User: The target is an EVE domain-containing protein from Streptosporangiaceae.

Target sequence: MRYWLMTWNPRTFQLDELRQSGGTLEDWRVRRFWRELSAGDKFVLWRTGRGGIAAVGSITGEAEFKDPPAPEHWTEKSDRAWFVPLVIDSWHDRVIPFKTLRDDERLEGMMFRQMPGGKNPHPLTEDHWNAFMSYL

Starting minibinder: MKRKKMTEEQFIRMLRRKAARYERLLPRARERHKRRGTPPEEAAEAIASVIEAVGRLFARLIPRFLREQAQ

Co-folded model of the target and the binder:
């Protein structure tokens, strides 16, 4: 079992509208590690910008190269891309400034702190995961 | 705030579509763990955790739908 951080930019995906429509988040775009993401892995969804944890969830299958599911919620035109199937375990609305991550010694060595605009997903060690969970 | 309430038929259809999706995903996930040589106990735990997570999703969706119908 592995742990992942995935970023969500509210300017590029309308997550609140999806949730308000009664929809569920079932897939997420990934640009790396599509062959390493496995059913049973865990992820945290990080809101970019002001920072914070929006959700915690589980990977439910292998990534597939396909047309974007839920295309009405992406704010940009969408080409085929890698999407990993997932399920949300819990929704959160915890605002956490990025400075908090940069100052947390438990997150030492985490590449996301150096390149927060990097490609999804970001692998986490178990210690990184425990740090993110402690913020909840 | 929701823009539109689902009918009961729409809700049941949505649940059936999700269930059908997981019927396809779970066997593939088992086969991939086997091809990768995942230890059998570890693979079984991974699949069980997915089933539990999906079950919790369904358990949340039904009461949410019923509350929205009462409003």
């Amino acid at each position: 079992m592995r742990y992942w951080l995935m970023t969500w930019n509210p300017r590029t995906f309308q997550l609140d509208e999806l949730r308000q429509s009664g929809g569920t988040l079932e897939d997420w775009r990934v640009r790396r590690f599509w062959r390493e993401l496995s059913a049973g892995d865990k992820f945290v969804l990080w809101r970019t910008g002001r920072g914070g944890i929006a959700a915690v969830g589980s990977i439910t299958g292998e990534a597939e190269f396909k047309d974007p599911p839920a295309p009405e919620h992406w704010t940009e035109k969408s080409d085929r891309a890698w999407f990993v199937p997932l399920v949300i375990d819990s929704w959160h609305d915890r605002v956490i400034p990025f400075k908090t991550l940069r100052d947390d010694e438990r997150l030492e060595g985490m590449m996301f702190r150096q390149m927060p605009g990097g490609k999804n997903p970001h692998p986490l060690t178990e210690d990184h995961w425990n740090a993110f969970m402690s913020y909840l | 705030m929701k823009r539109k309430k689902m009918t009961e038929e729409q809700f049941i259809r949505m649940l059936r579509r999700k269930a059908a999706r997981y019927e396809r995903l779970l066997p593939r996930a088992r086969e991939r763990h086997k091809r990768r040589g995942t230890p059998p106990e570890e693979a079984a735990e991974a699949i069980a955790s997915v089933i539990e997570a999906v079950g919790r999703l369904f358990a949340r969706l039904i009461p949410r739908f019923l509350r929205e119908q009462a409003q």

Model: Every structure and change in binding described here is a computed prediction, not a measurement.

User: Would Arg32Gln/Arg56Gly hurt how this binder sticks to the target?

Model: No, it is predicted to help, and both swaps enter the parent sequence. On the first helix, Arg32 forms a salt bridge with target Glu62 and a hydrogen bond to the backbone of target Arg35. Gln32 instead bonds to the backbone of target Leu37 and Ala39, resting against Ser38 and Glu62. On the second helix, Gly56 gives up a salt bridge with target Asp89 but removes a positive charge near target Lys42. Either swap could supply the gain.

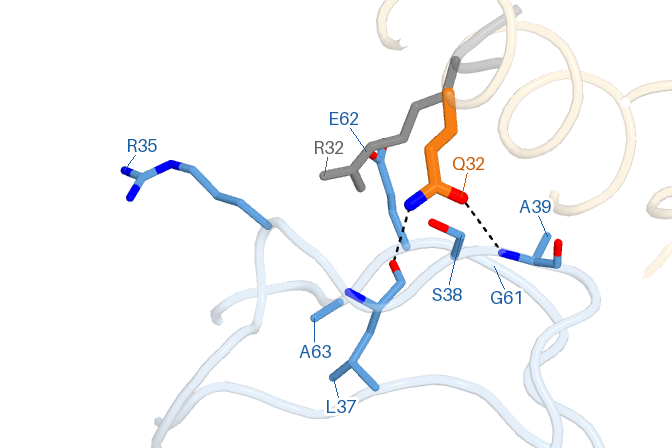
Arg32Gln near target Leu37, Ser38, Ala39 and Glu62, with the old side chain gray, the new one orange and target residues blue. The close-ups each come from a single predicted structure, whose polar contacts are dashed; the description keeps to bonds found in a majority of the models.

User: Would Leu25Ile/Ala46Arg be a step backward?

Model: No, the prediction is more like standing still, so the parent sequence stays. Ile25 leans on target Pro85 just as leucine does. Ala46 only grazes target Ala39 and Gly40, while arginine reaches a salt bridge with Asp41. Binder Arg36 meanwhile loses its hydrogen bond to the backbone of target Glu36, which may offset that.

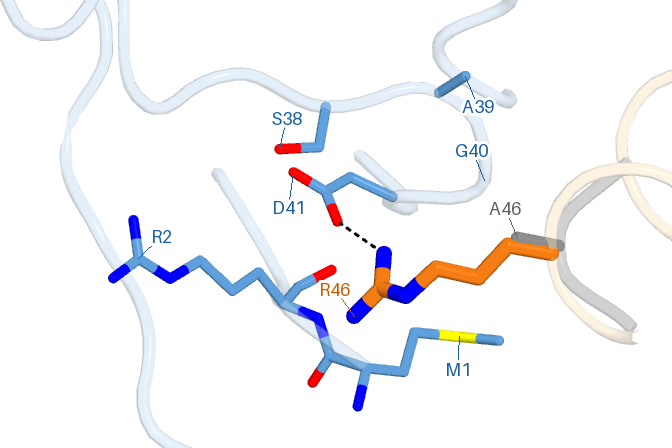
Ala46Arg beside target Ala39, Gly40 and Asp41.

User: Report the expected binding outcome of Glu23Ser/Arg28Gly/Gln32Met relative to the parent sequence.

Model: Likely much impaired, and the swaps are dropped. The variant cannot be placed reliably on the target, so only the old contacts offer clues. Binder Glu23 has no lasting contact, but Arg28 pairs with target Glu64, and methionine cannot reproduce the hydrogen bonds of the Gln32 amide. Glycine may also loosen the first helix.

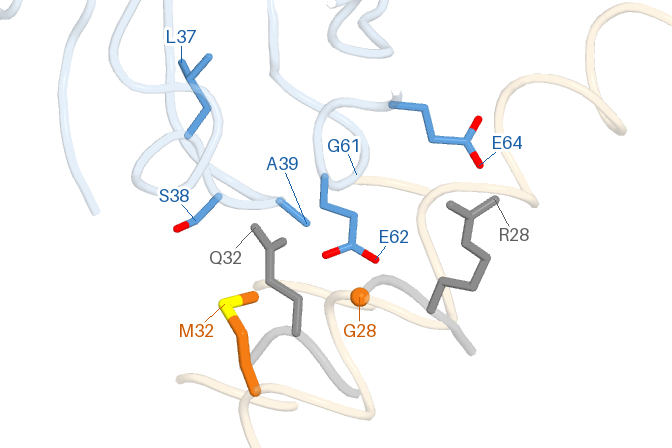
Gln32Met and Arg28Gly near target Leu37, Ala39, Glu62 and Glu64, with the variant laid onto the parent's pose.

User: Would Arg28Asn/Leu57Phe/Pro63Arg hurt binding?

Model: No, it should help, according to the prediction, and all three swaps carry forward. Leu57, on the second helix, lies against target Thr24 and Val87, and the broader phenylalanine ring also covers Glu26. Binder Lys18 settles against Glu26 too. Asn28 gives up the salt bridge to target Glu64. Position 63 stays off the interface, though removing proline may steady the helix. The ring is a plausible contributor, but its share is not isolated.

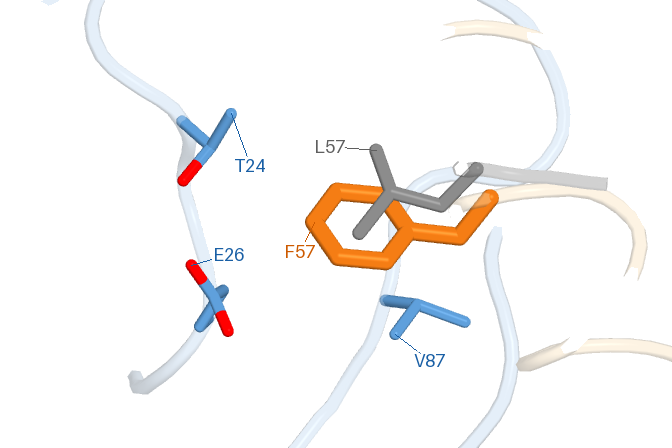
Leu57Phe with target Thr24, Glu26 and Val87.

User: Would Gln32Lys/Phe57Arg be a step backward for this binder?

Model: Yes, predicted binding worsens sharply, and neither swap is kept. No dependable bound structure emerges. Lysine lacks the amide that Gln32 presents to the backbone of target Leu37 and Ala39, and arginine puts a charge where Phe57 covers target Thr24 and Val87. Either change could be responsible.

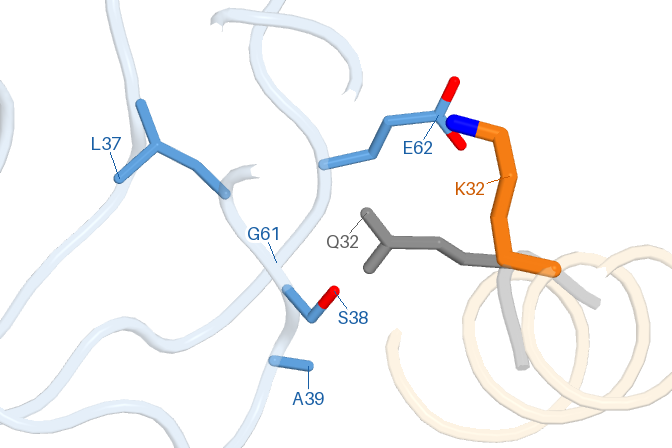
Gln32Lys near target Leu37, Ser38, Ala39 and Glu62, with the variant superimposed on the parent's pose.

User: What is the expected outcome of Pro27Lys/Ala29Gly?

Model: Likely improved, so both join the parent sequence. The contacts do little to explain it. Position 27 has no lasting target contact before or after, and position 29 goes from brushing target Ala39 and Thr60 to brushing only Ala39. Proline disrupts helical hydrogen bonding, so replacing it may help the first helix, but the two swaps cannot be separated.

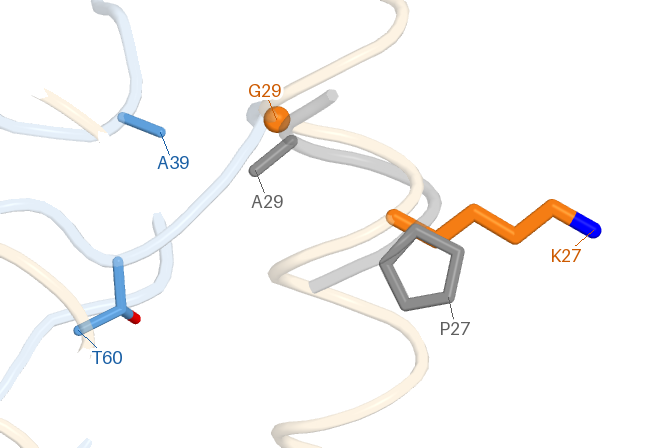
Ala29Gly and Pro27Lys, shown with target Ala39 and Thr60.

User: Would Asn28Ala/Phe65Tyr hurt how it sticks?

Model: No, likely no real effect, and the parent sequence stands. Asparagine and alanine at 28 both just skim target Glu62, suggesting that this amide adds little. Neither ring at 65, late in the second helix, engages the target.

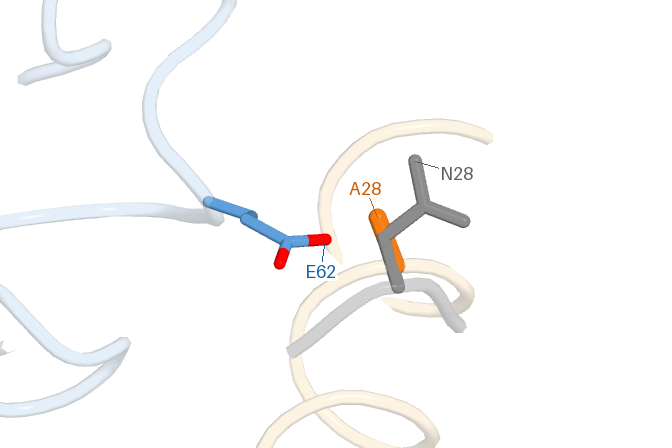
Asn28Ala beside target Glu62.

User: Would Arg21Ala/Phe57Tyr/Arg60Glu be a step backward?

Model: Yes, a large one in the prediction, so it is set aside. The binder's placement becomes uncertain. Alanine cannot make the salt bridges from binder Arg21 to target Glu26 and Asp27. Glu60 cannot donate arginine's hydrogen bond to the backbone of target Ile88, and it may repel nearby Asp89. Tyr57 adds a hydroxyl beside target Thr24 and Val87. Any of these might contribute.

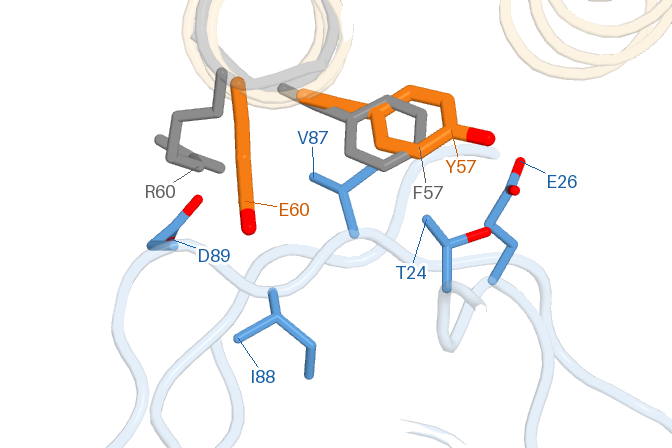
Phe57Tyr and Arg60Glu near target Thr24, Val87, Ile88 and Asp89, with the variant laid onto the parent's pose.

User: Report the expected outcome of Lys4Ala/Ile47Tyr.

Model: Likely comparable to the parent sequence, which is retained. Lys4, in the binder's opening loop, only grazes target Ser21, and Ile47, on the second helix, only grazes target Ala39. Neither replacement holds a contact. Binder Tyr22 gains contact with target Glu26 and binder Arg36 leaves the like charge of target Arg2, without evident benefit.

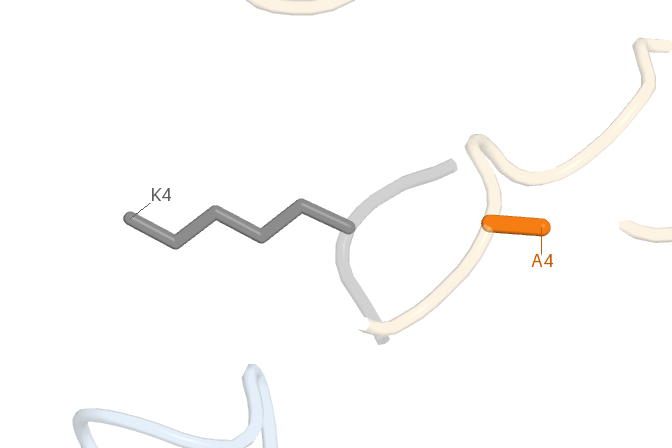
Lys4Ala, with the old binder laid onto the new pose and no target residue close enough to draw.

User: Would Lys4Glu/Asn28Met hurt binding?

Model: No, the predicted effect is negligible, and nothing is carried forward. Glu4 loses the faint touch on target Ser21. Met28 reaches target Glu64, whereas asparagine only skims Glu62, but a nonpolar side chain against an acidic one probably offers little.

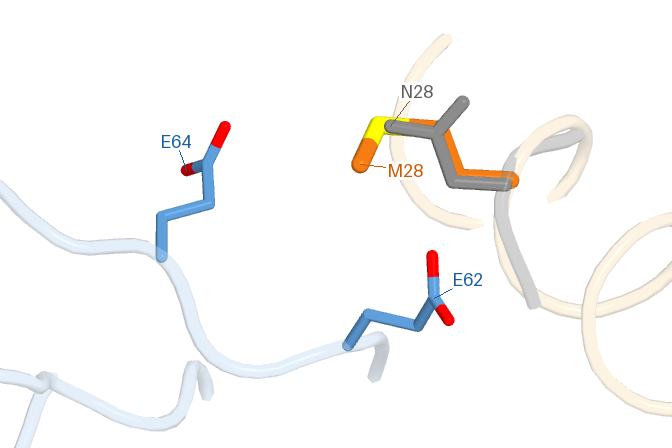
Asn28Met with target Glu62 and Glu64.

User: Would Gln32His/Lys34Glu be a step backward?

Model: Yes, modelled binding worsens greatly, and the parent sequence stays. His32 still sits against target Ser38 and Glu62 and now hydrogen-bonds to them, but the bonds to the backbone of Leu37 and Ala39 are gone. Binder Arg3 gains a bond to the backbone of target Ser21. The backbone bonds of Gln32 may be hard to replace, though Glu34, despite holding no target contact, could also hurt by adding negative charge near an acidic surface.

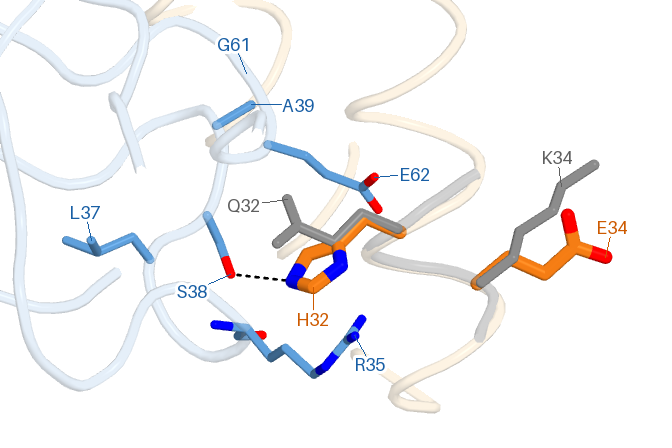
Gln32His and Lys34Glu, shown with target Leu37, Ser38, Ala39 and Glu62.

User: How is Met1Phe/Val50Met expected to compare with the parent sequence?

Model: Likely comparable, so it is not adopted. The binder's first residue is off the interface either way. Val50, on the second helix, rests on target Ala39 and Thr60, while methionine keeps only Thr60. Binder Ser49 picks up a hydrogen bond to target Lys42. The longer side chain seems tolerated, with no clear advantage.

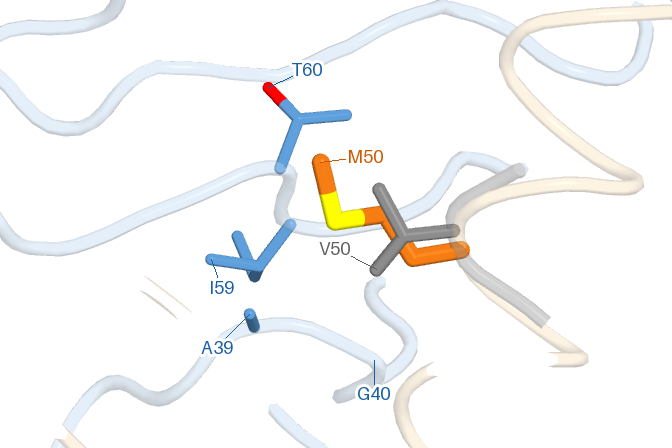
Val50Met near target Ala39, Gly40, Ile59 and Thr60.

User: Would Lys2Ala/Ala53Met hurt how this binder sticks?

Model: No, likely no real effect, and the parent sequence is unchanged. Ala2 drops a glancing contact with target Ser21. Ala53 sits lightly by target Ser58, Val87 and Asp89, and methionine presses more fully against Ser58 and Asp89. However, binder Gln32 loses its bond to the backbone of target Ala39, so gain and loss may cancel.

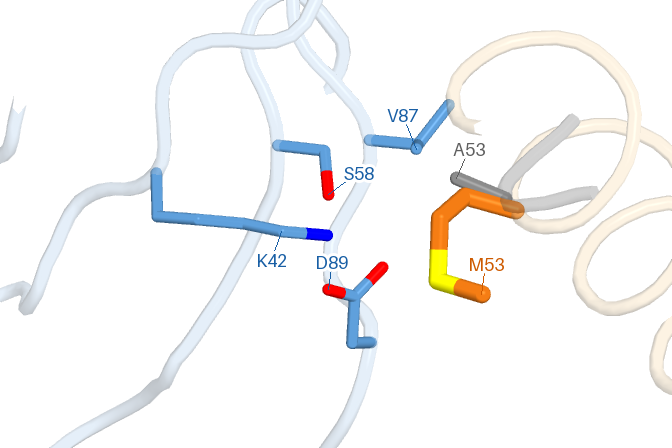
Ala53Met among target Lys42, Ser58, Val87 and Asp89.

User: Would Arg21Ala/Leu26Phe be a step backward?

Model: Yes, predicted binding falls steeply, with no trustworthy arrangement on the target, and both swaps are discarded. Binder Leu26 has no lasting target contact, whereas Arg21 bridges to target Glu26 and Asp27, despite nearby Lys66. Arg21Ala has now appeared in two large declines with different partners. That points toward those salt bridges, although the ring at 26 could also disturb the fold.

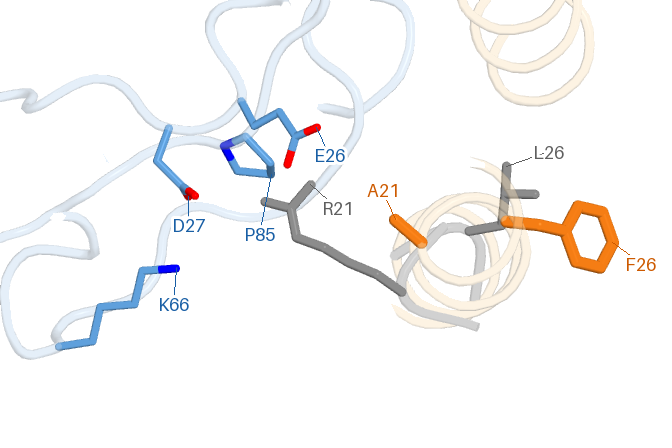
Arg21Ala and Leu26Phe, shown with target Glu26, Asp27, Lys66 and Pro85.

User: Report the expected binding outcome of Gln32Phe/Arg36Glu.

Model: Likely severely impaired, so the parent sequence stays. The bound position is too uncertain to give new contacts. Phenylalanine cannot make the Gln32 bonds to the backbone of target Leu37 and Ala39. Binder Arg36 bonds to target Ser38 and the backbone carbonyl of Glu36, and glutamate cannot serve as such a donor. Removing a like charge near target Arg2 apparently does not compensate.

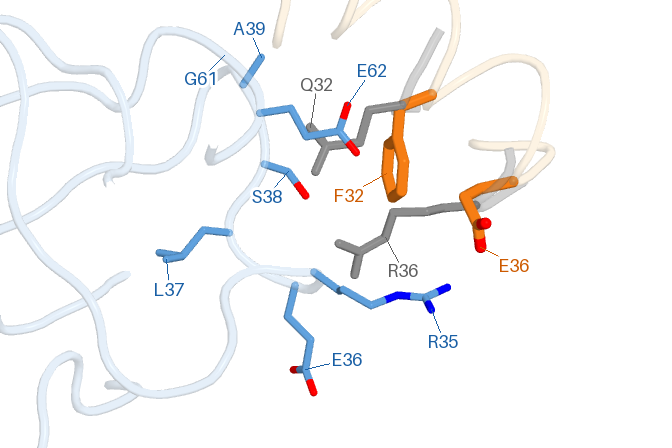
Gln32Phe and Arg36Glu near target Glu36, Leu37, Ser38 and Ala39, with the variant superimposed on the parent's pose.

User: Would Lys2Val/Lys4Arg hurt binding?

Model: No, little change is predicted, and neither is kept. Both lysines only brush target Ser21, and neither replacement holds a contact. Binder Arg36 again moves away from target Arg2. The opening loop appears to contribute little.

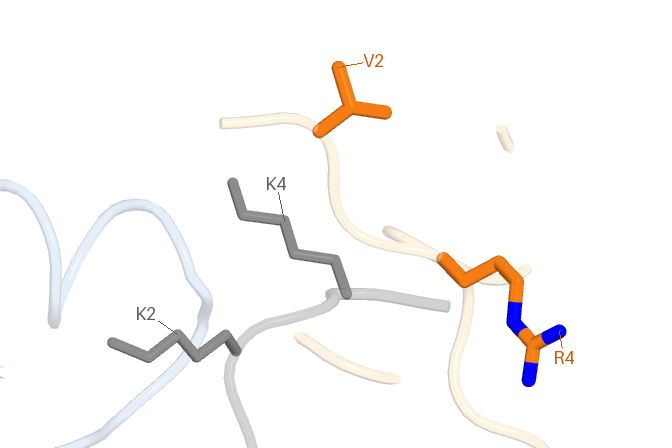
Lys2Val and Lys4Arg, with the old binder laid onto the new pose and no target residue within drawing range.

User: Would Tyr22Leu/Gln32Asp be a step backward?

Model: Yes, a major one by the prediction, and it is dropped. No convincing complex emerges. Tyr22, on the first helix, hydrogen-bonds to target Glu26 and lies against Thr60 and Val87, and leucine lacks both its hydroxyl and its ring. Asp32 is shorter than glutamine and brings a negative charge next to target Glu62. Either swap could explain the decline.

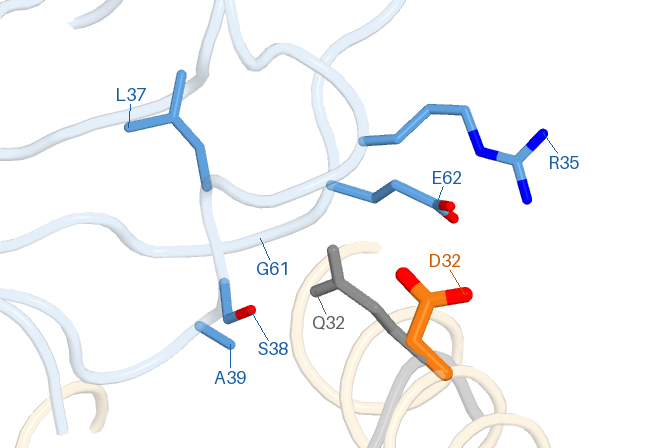
Gln32Asp near target Leu37, Ser38, Ala39 and Glu62, with the variant laid onto the parent's pose.

User: What is the expected outcome of Met1Phe/Ile47Leu?

Model: Likely comparable to the parent sequence, which remains in place. Phe1 stays clear of the target, and Leu47 loses only a slight touch on target Ala39. Binder Ser49 bonds to target Lys42 and binder Arg36 leaves target Arg2, but these shifts seem to matter little.

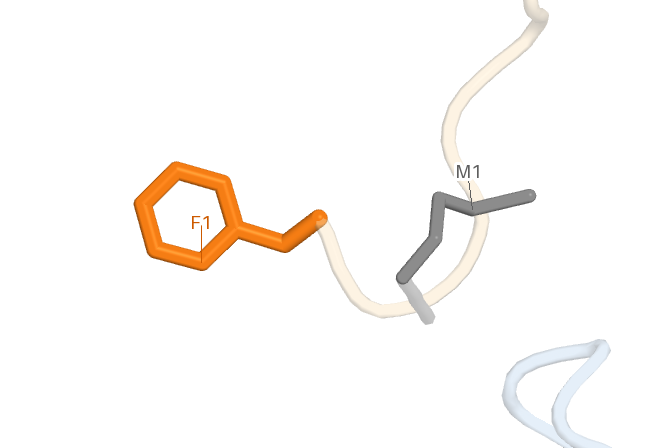
Met1Phe, with the old binder laid onto the new pose and no target residue near enough to show.

User: Would Lys2Leu/Lys18Arg/Asn28Thr hurt how it sticks?

Model: Yes, it is predicted to hurt, and the swaps are not kept. Arg18, on the first helix, preserves lysine's salt bridge with target Glu26 and adds a hydrogen bond to Thr24. Leu2 leaves target Ser21, and Thr28 skims target Gly61 instead of Glu62. Binder Leu25 gains contact with target Thr60, and binder Ser49 with target Lys42. However, binder Tyr22 comes off target Val87 and binder Phe57 comes off target Glu26. Losing these ring contacts may outweigh the gains, though no single swap can be blamed.

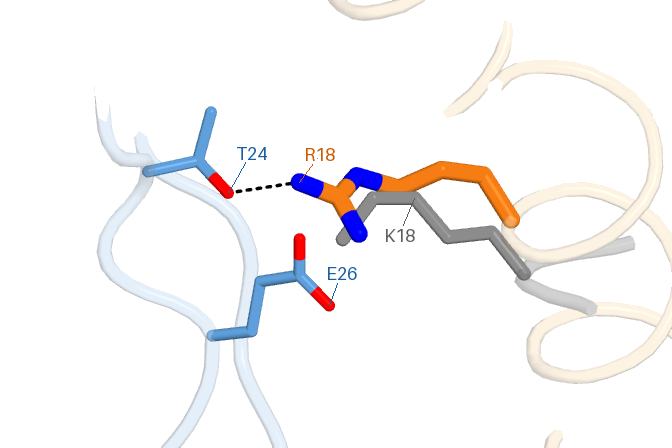
Lys18Arg with target Thr24 and Glu26.

User: Which design comes out best overall?

Model: The parent sequence carrying Pro27Lys/Arg28Asn/Ala29Gly/Arg32Gln/Arg56Gly/Leu57Phe/Pro63Arg. It is predicted to bind far better than the start, and its interface is modelled with confidence.

Final sequence: MKRKKMTEEQFIRMLRRKAARYERLLKNGREQHKRRGTPPEEAAEAIASVIEAVGGFFARLIRRFLREQAQ

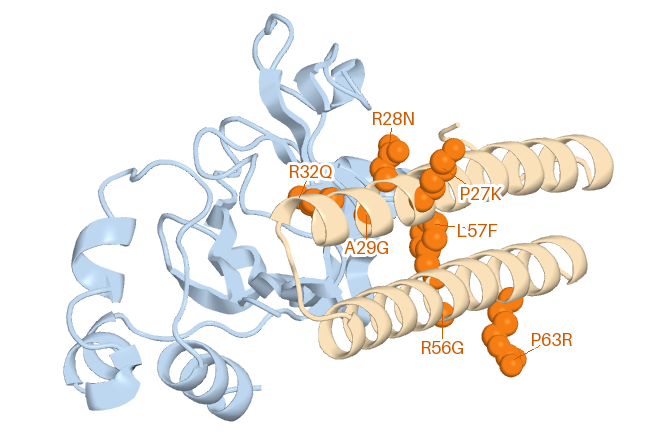
The whole final complex, with the target pale blue, the binder pale orange and side chains that differ from the start as orange spheres.

User: What does this target want from a binder?

Model: The predictions favor glutamine at binder position 32, bonding to the backbone of target Leu37 and Ala39. Every variant replacing that glutamine fares far worse, though each carries other swaps too. Nearby, binder His33 and Arg36 bond to the same target loop, and binder Arg35 pairs with target Glu62.

They also favor positive side chains, Lys18 and Arg21, facing target Glu26 and Asp27. Binder Tyr22 and Phe57 supply rings over the patch formed by target Thr24, Glu26, Thr60 and Val87, supported by nonpolar Leu25 against target Pro85 and Val50 against target Ala39 and Thr60. Binder Arg60 and Arg64 donate hydrogen bonds to the backbone of target Ile88 and Gly22.

The predictions argue against removing Arg21, placing acids at binder positions 32, 36 or 60, or making position 57 more polar, although all of that evidence comes from combined swaps. Prolines within the helices may be worth replacing, while changing the opening loop or adding contacts at 28, 46 or 53 brings no clear predicted gain.